Researcher: The target is a DUF3024 domain-containing protein from Paenibacillus: MDDFTKKRIQKIMDHYTENAVPEHVKSQMKISYKIRGNHVTLIEERQAFQSDKWVQLPVAQFRMDEKVWKVYWQDSKGKWYYIDDIDPNEDFETQLKIVDEGHNGMFWG

The starting nanobody, numbered sequentially along its chain, is: QVQLVESGGALVQPGGSLRLSCAASGFNLLIFRKRWYRQAPGKEREWVAGMSPISRVTSYEDSVKGRFTISRDDARNTVYLQMNSLKPEDTAVYYCNVLYDRDYWGQGTQVTVSS

A model of the two together, with the target as the first chain:
């Protein structure tokens, strides 16, 4: 994606992830993201059981394809699949809201 | 140690209500994905309801939507399932589940809906 779009996505995701977790639990859990090429990956992180190590659990992936954002989910084997009942949309924030709201338990559930 | 203890199961007439509780110890329930499952005799365990970490999102199996409500009480480190308009097909052992690094299960609580 172009630099302007990337900086816009970074601003949206910085705001989203900073506000996703109440202060009193931030030592045990956080929401983060990674951008690689045209892919934006939303990640749930938590401290591993009886460890100072953190485990990363991917939640959703947003992929830009010809100016529209497609939403992907990850199965138990780590493979990403396009979600047929979420229409592609040029507005990234619309797609983020669908994921944030859970889409009938597909995300966060 | 991670422990989940369900309670509140009872015999109730069709149309009645029950509230199930799942008390957690050994971890902060708030930051984990929380779920209720149920298992009727001779059937596989099925997902009923879920609540996201920080409890921003709740979700329900189609047959219980509008009748069941998952909720939590952070002070008691407890998750609840409010069950209204109960039907005979809701008869099952109800299990609390948390996805930590793997699935953790309680012992279950029996709900029986019969006249």
């Amino acid at each position: 994606m172009d630099d302007f779009t990337k900086k816009r996505i970074q601003k949206i995701m910085d705001h989203y992830t900073e506000n996703a977790v109440p202060e009193h639990v931030k030592s045990q859990m956080k929401i983060s993201y990674k951008i690689r090429g045209n892919h934006v990956t939303l990640i749930e992180e938590r401290q591993a059981f009886q460890s100072d190590k953190w485990v990363q659990l991917p939640v959703a992936q947003f992929r830009m394809d010809e100016k529209v954002w497609k939403v992907y989910w990850q199965d138990s084997k780590g493979k990403w699949y396009y979600i047929d009942d979420i229409d592609p949309n040029e507005d990234f924030e619309t797609q983020l809201k669908i994921v944030d709201e859970g889409h009938n338990g597909m995300f966060w559930g | 140690q991670v422990q989940l203890v369900e309670s509140g199961g009872a015999l109730v007439q069709p149309g009645g209500s029950l509230r199930l509780s799942c008390a957690a110890s050994g971890f902060n329930l708030l930051i984990f994905r929380k779920r209720w499952y149920r298992q009727a005799p001779g059937k596989e365990r099925e997902w009923v309801a879920g609540m996201s970490p920080i409890s921003r999102v709740t979700s329900y199996e189609d047959s219980v939507k509008g009748r069941f409500t998952i909720s939590r009480d952070d002070a008691r480190n407890t998750v609840y399932l409010q069950m209204n308009s109960l039907k005979p097909e809701d008869t099952a052992v109800y299990y609390c589940n948390v996805l930590y690094d793997r699935d953790y299960w309680g012992q279950g609580t029996q709900v029986t809906v019969s006249s």

Modeller: All structures and outcomes here are predictions from a structural model, plausible but not verified by measurement.

Researcher: The first step is L30V with R33H, in CDR1. L30 touches target V25, while R33 forms a salt bridge with target E44 and lies against W108. Gain, loss or neutral?

Modeller: A large predicted loss, with no reliable bound arrangement. Histidine is shorter than arginine and mostly uncharged, so it probably cannot keep the bridge, though L30V may contribute.

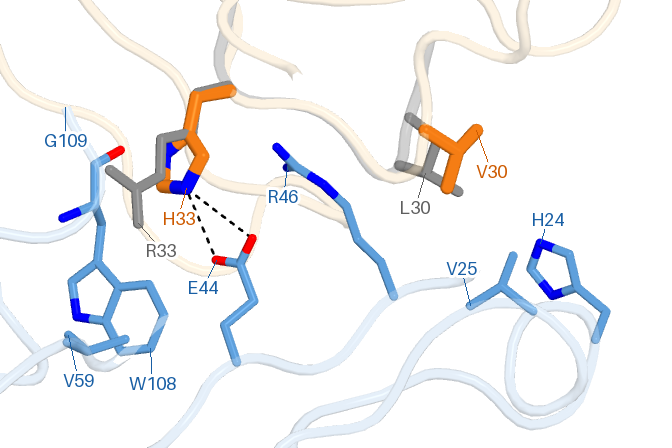
R33H and L30V near target V25, E44 and W108, with old side chains gray, new ones orange and target residues blue. In every panel, a dashed line is a polar contact in that particular model; the text follows the consensus of the predictions, so the two can differ.

Researcher: Next, L30Y with R56K. In CDR2, R56 pairs with target D100. Does the variant hold on as well as before?

Modeller: Better, the model predicts, so it becomes the parent. Y30 keeps the contact with target V25, K56 has no steady partner, and the binder's Y100 now meets target R46. Tyrosine's broader surface may help, but neither substitution is tested alone.

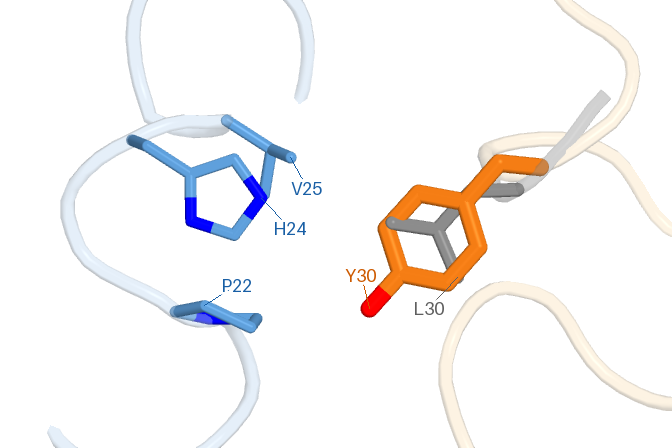
L30Y beside target P22, H24 and V25.

Researcher: Do R35Q and Y100V do anything to binding? R35 hydrogen-bonds to the target's G109 backbone. Y100, in CDR3, lies along target R46, A48 and F49, with a backbone bond to R46.

Modeller: They greatly weaken predicted binding, leaving no dependable pose. G109 ends the target chain, so its carboxylate may favor arginine, and valine lacks tyrosine's ring. Either could matter.

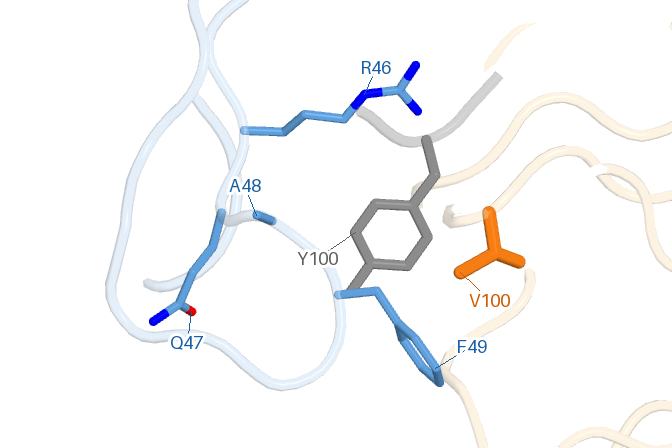
Y100V beside target R46, A48 and F49.

Researcher: How does I54V with D101S compare with the parent? I54, in CDR2, touches target V21, P22 and M29, and D101, in CDR3, touches target V55.

Modeller: Predicted affinity matches closely, and the parent stays. V54 keeps target V21 and P22 but loses M29, S101 has no steady contact, and Y100's backbone bond goes. The contacts don't explain why this costs so little.

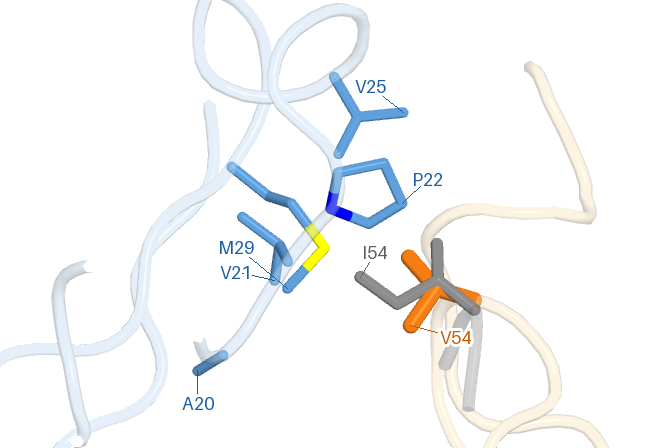
I54V beside target V21, P22 and M29.

Researcher: Would I54A with Y100V, at that same hydrophobic patch and the target's R46 to F49 stretch, mature affinity?

Modeller: No, predicted affinity erodes badly. A54 reaches only target P22, while V100 keeps the backbone bond and F49 but no longer rests against R46 or A48. Both smaller side chains probably bury too little surface.

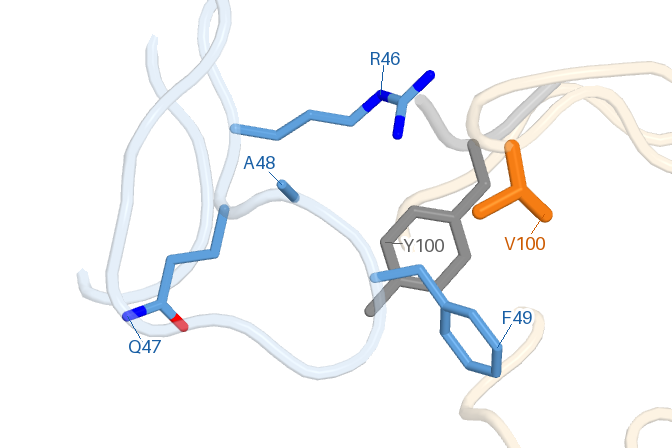
Y100V with target R46, Q47, A48 and F49.

Researcher: Now I54L alone, again at target V21, P22 and M29. Stronger or weaker?

Modeller: Stronger in the model, and this is the new parent. L54 touches target V21, P22 and V25. R33 and Y100 gain hydrogen bonds to the target backbone at G109 and Q47, though I31 loses its bond to R46. Leucine is isoleucine's size but branches farther out, so shape probably explains the gain.

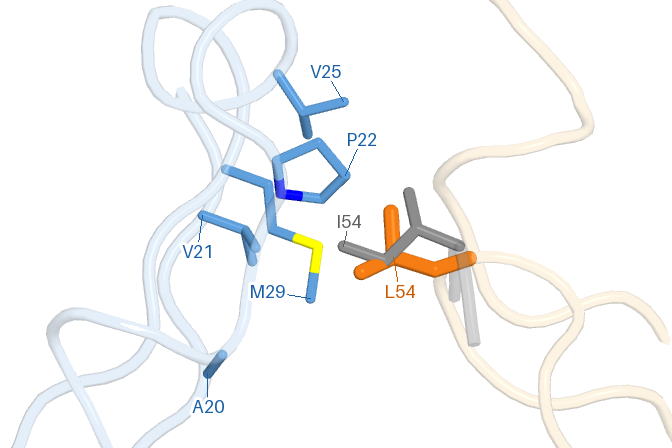
I54L among target V21, P22, V25 and M29.

Researcher: How would you label R35N with Y100W? R35 holds target G109, and Y100 both contacts and hydrogen-bonds to the R46 to F49 stretch.

Modeller: A large computed loss, without a trustworthy pose. Asparagine gives up arginine's reach and charge, and tryptophan may fit poorly, but their effects cannot be separated.

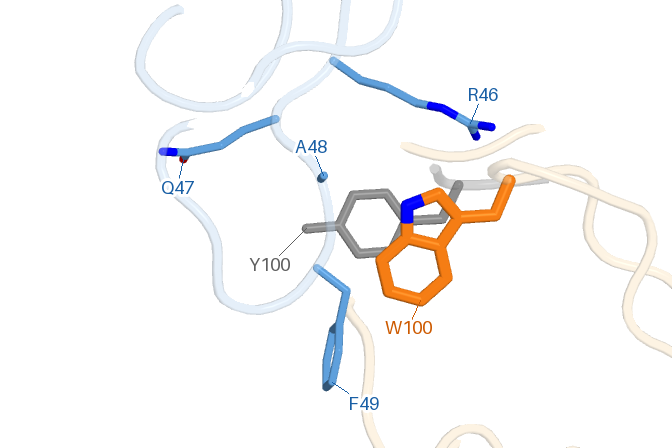
Y100W beside target R46, Q47 and F49.

Researcher: With Y30W and I31Y in CDR1, does the binder hold on as well? Y30 now only grazes target P22 and V25, while I31 sits against V25, Q28 and M29.

Modeller: No, it is expected to hold less well. W30 meets target V25 and Y31 keeps isoleucine's partners, but L54 loses target P22 and R33 its bond to G109. The bulkier rings may shift the neighboring contacts.

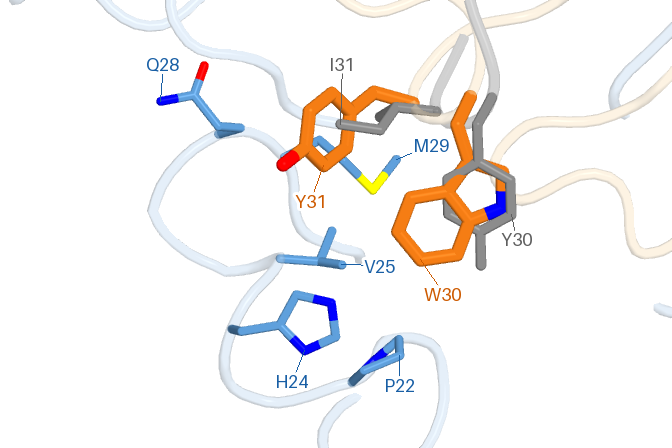
I31Y and Y30W near target V25, Q28 and M29.

Researcher: Does I31L with Y100I change anything? These face the target's V25, Q28 and M29 patch and its R46 to F49 stretch, respectively.

Modeller: Yes, predicted binding weakens. L31 loses target M29, and I100 keeps only the backbone bond to R46. An aliphatic side chain probably cannot replace tyrosine's flat face there, though position 31 may share the cost.

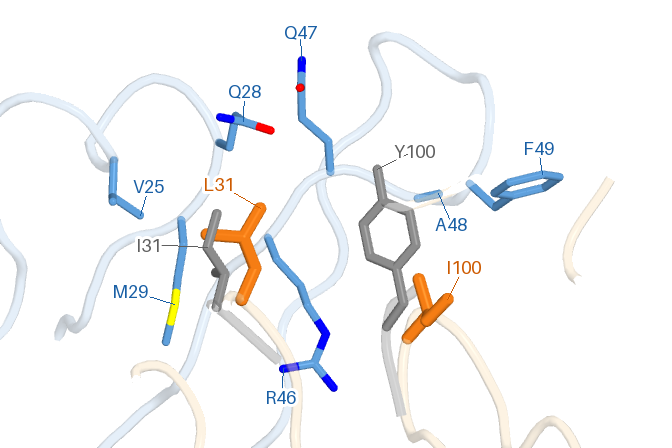
Y100I and I31L with target V25, Q28, M29, R46 and F49.

Researcher: How does I31T with L54I compare? I31 has those same partners, and L54 touches target V21, P22 and V25.

Modeller: It falls short of the parent in predicted affinity. Both positions keep their partners, but the bonds from R33 to target G109 and Y100 to target Q47 disappear. They arrived with leucine, so reverting it may be enough to explain this, leaving threonine's effect unclear.

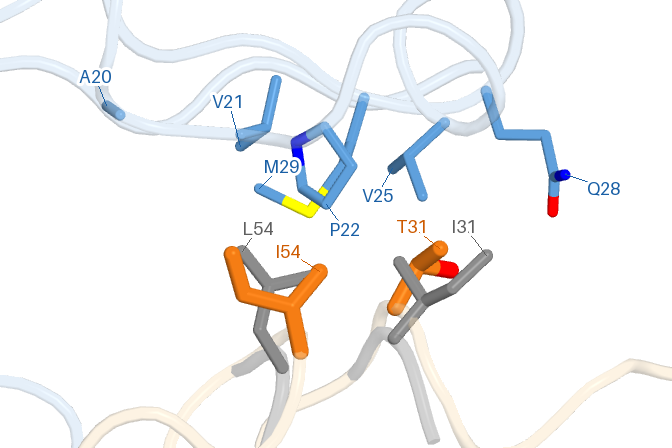
L54I and I31T near target V21, P22, V25 and M29.

Researcher: Is F32Y with R33Q affinity-maturing? In CDR1, F32 rests against target R46. R33 bridges to target E44 and contacts W108 and G109, but sits near the like-charged R46.

Modeller: No, computed affinity drops sharply. Y32 still meets target R46, and Q33 hydrogen-bonds to it while keeping W108 and G109. The salt bridge is gone, however, and it probably outweighs any relief from repulsion.

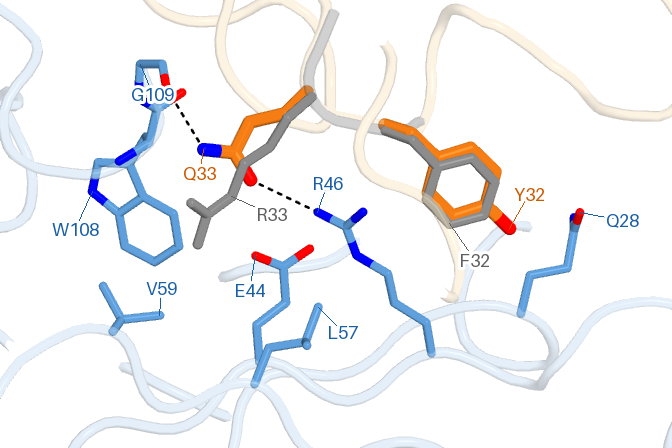
R33Q and F32Y near target E44, R46, W108 and G109.

Researcher: G26L changes a CDR1 glycine that just brushes target F49. Stronger or weaker?

Modeller: Predicted to be weaker, although L26 now lies against target F49, so contacts don't explain it. The loop may need a backbone shape that glycine adopts more easily.

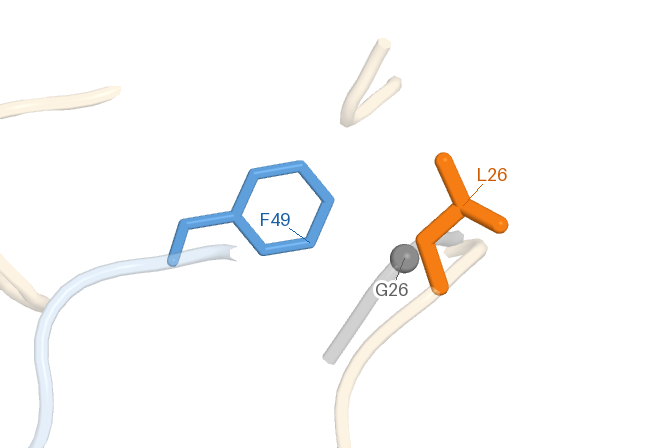
G26L beside target F49.

Researcher: Gain, loss or neutral for N28K with F32A, in CDR1? N28 has no steady partner, and F32 leans on target R46.

Modeller: A predicted gain, giving a new parent. K28 and A32 only skim target Q28 and R46, respectively. However, I31 now touches target R46 and regains its backbone bond, and Y30 returns to target V25, though R33's bond to G109 and some other contacts go. Removing the ring may let the loop settle closer, but lysine could contribute too.

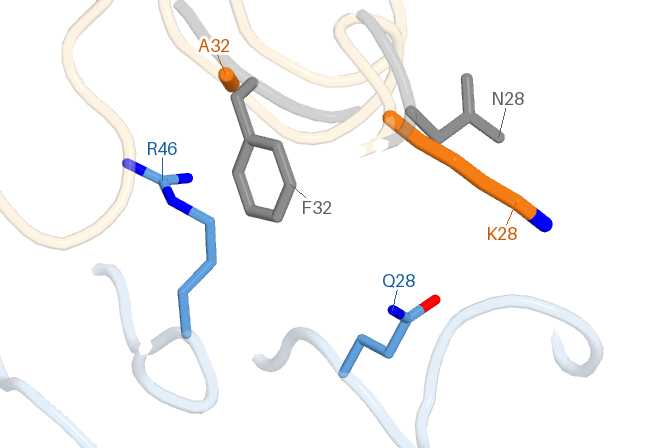
F32A and N28K near target Q28 and R46.

Researcher: Does it hold on as well with I31Y and R33N? I31 spans target V25, Q28, M29 and R46, and R33 still engages E44 and W108.

Modeller: Far less well, by prediction. Y31 loses target R46. N33 hydrogen-bonds to target R46 and the W108 backbone, but the E44 bridge vanishes, as does one the parent has between K56 and target D100. Again, neutral hydrogen bonds seem a poor replacement for charge pairing.

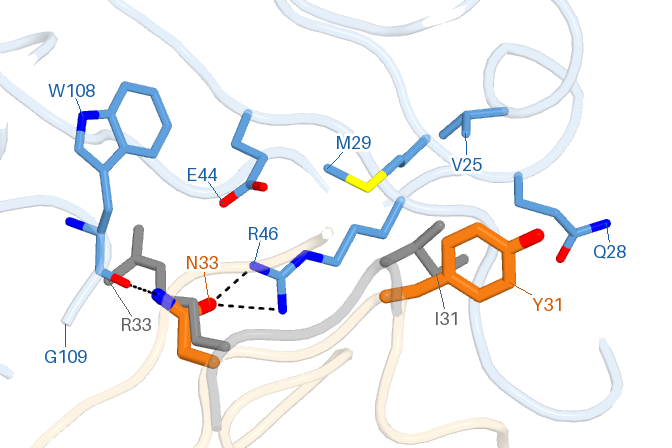
R33N and I31Y near target M29, E44, R46 and W108.

Researcher: Do Y30L and V57L affect binding? Y30 touches target V25, and V57, in CDR2, touches target E101.

Modeller: Not really, the prediction is neutral and the parent stays. L30 only grazes target H24 and V25, while L57 keeps E101 and adds W108. K56 loses its salt bridge. Gains and losses may cancel.

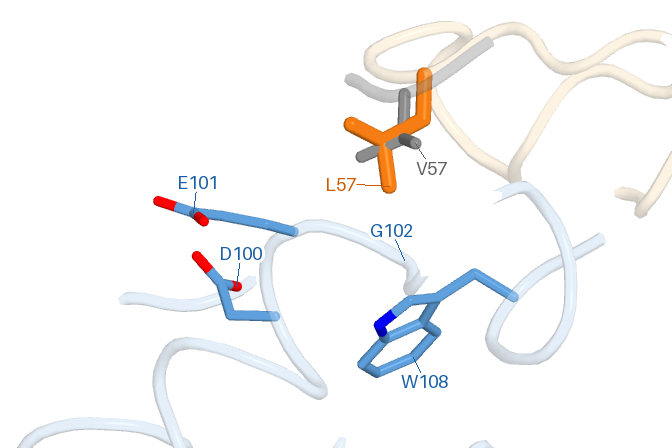
V57L near target D100, E101 and W108.

Researcher: How does Y100M with Y104I, in CDR3, compare? Y100 contacts target R46, Q47 and F49, and Y104 lightly touches F49.

Modeller: It falls far short in modelled affinity. Both new residues meet target F49, but M100 loses the Q47 bond and keeps only the backbone bond at R46. The binder's I31 and L99 also lose contacts with R46, suggesting that tyrosine helps organize this area.

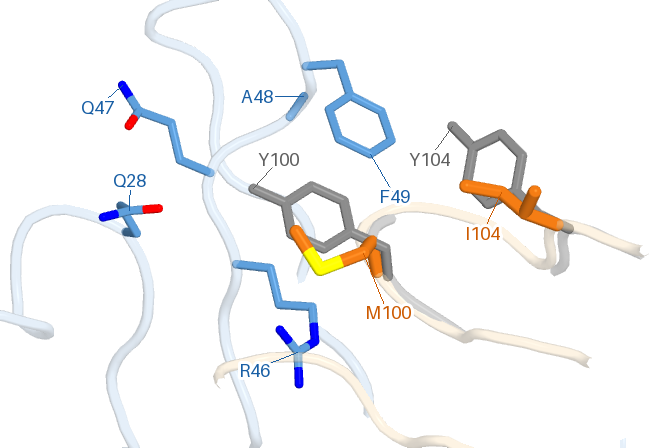
Y100M and Y104I near target R46, Q47 and F49.

Researcher: Would M51Y mature affinity? M51, in CDR2, makes only glancing contact with target W108.

Modeller: No, it severely erodes predicted affinity. Y51 finds no steady partner, L54 moves from target P22 toward target I31 and E44, and V57 loses target E101. The ring probably reshapes CDR2.

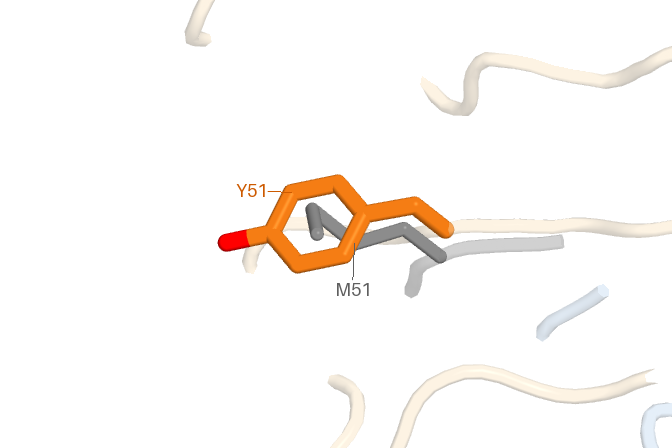
M51Y, with no target residue close enough to be drawn.

Researcher: Which design is best overall?

Modeller: The one carrying N28K, L30Y, F32A, I54L and R56K, predicted to bind far better than the start: QVQLVESGGALVQPGGSLRLSCAASGFKLYIARKRWYRQAPGKEREWVAGMSPLSKVTSYEDSVKGRFTISRDDARNTVYLQMNSLKPEDTAVYYCNVLYDRDYWGQGTQVTVSS

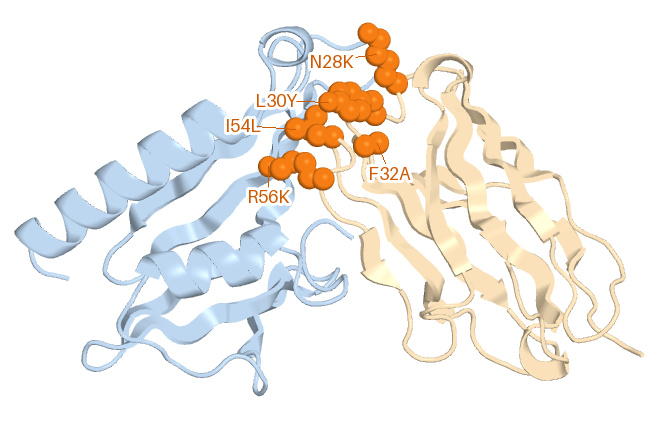
The final complex, with the target pale blue, the binder pale orange and side chains that differ from the start as orange spheres.

Researcher: What does this target want from a binder?

Modeller: The predictions favor arginine at binder position 33 for target E44 and W108, arginine at 35 for the terminal G109, and tyrosine at 100 along target R46 to F49. Every variant replacing one of these fares worse, although each also carries another substitution.

The target's hydrophobic patch around V21, P22, V25 and M29 favors branched aliphatic side chains: leucine at binder position 54, the one gain isolated, and isoleucine at 31. Alanine at 32 with lysine at 28 appears to suit the approach to target R46, while binder positions 30, 57 and 101 seem to tolerate some change.

The predictions argue against removing those arginines, swapping Y100, putting a ring at 31, or introducing G26L or M51Y. Extra contact is not enough if it disturbs the loops that position the anchors.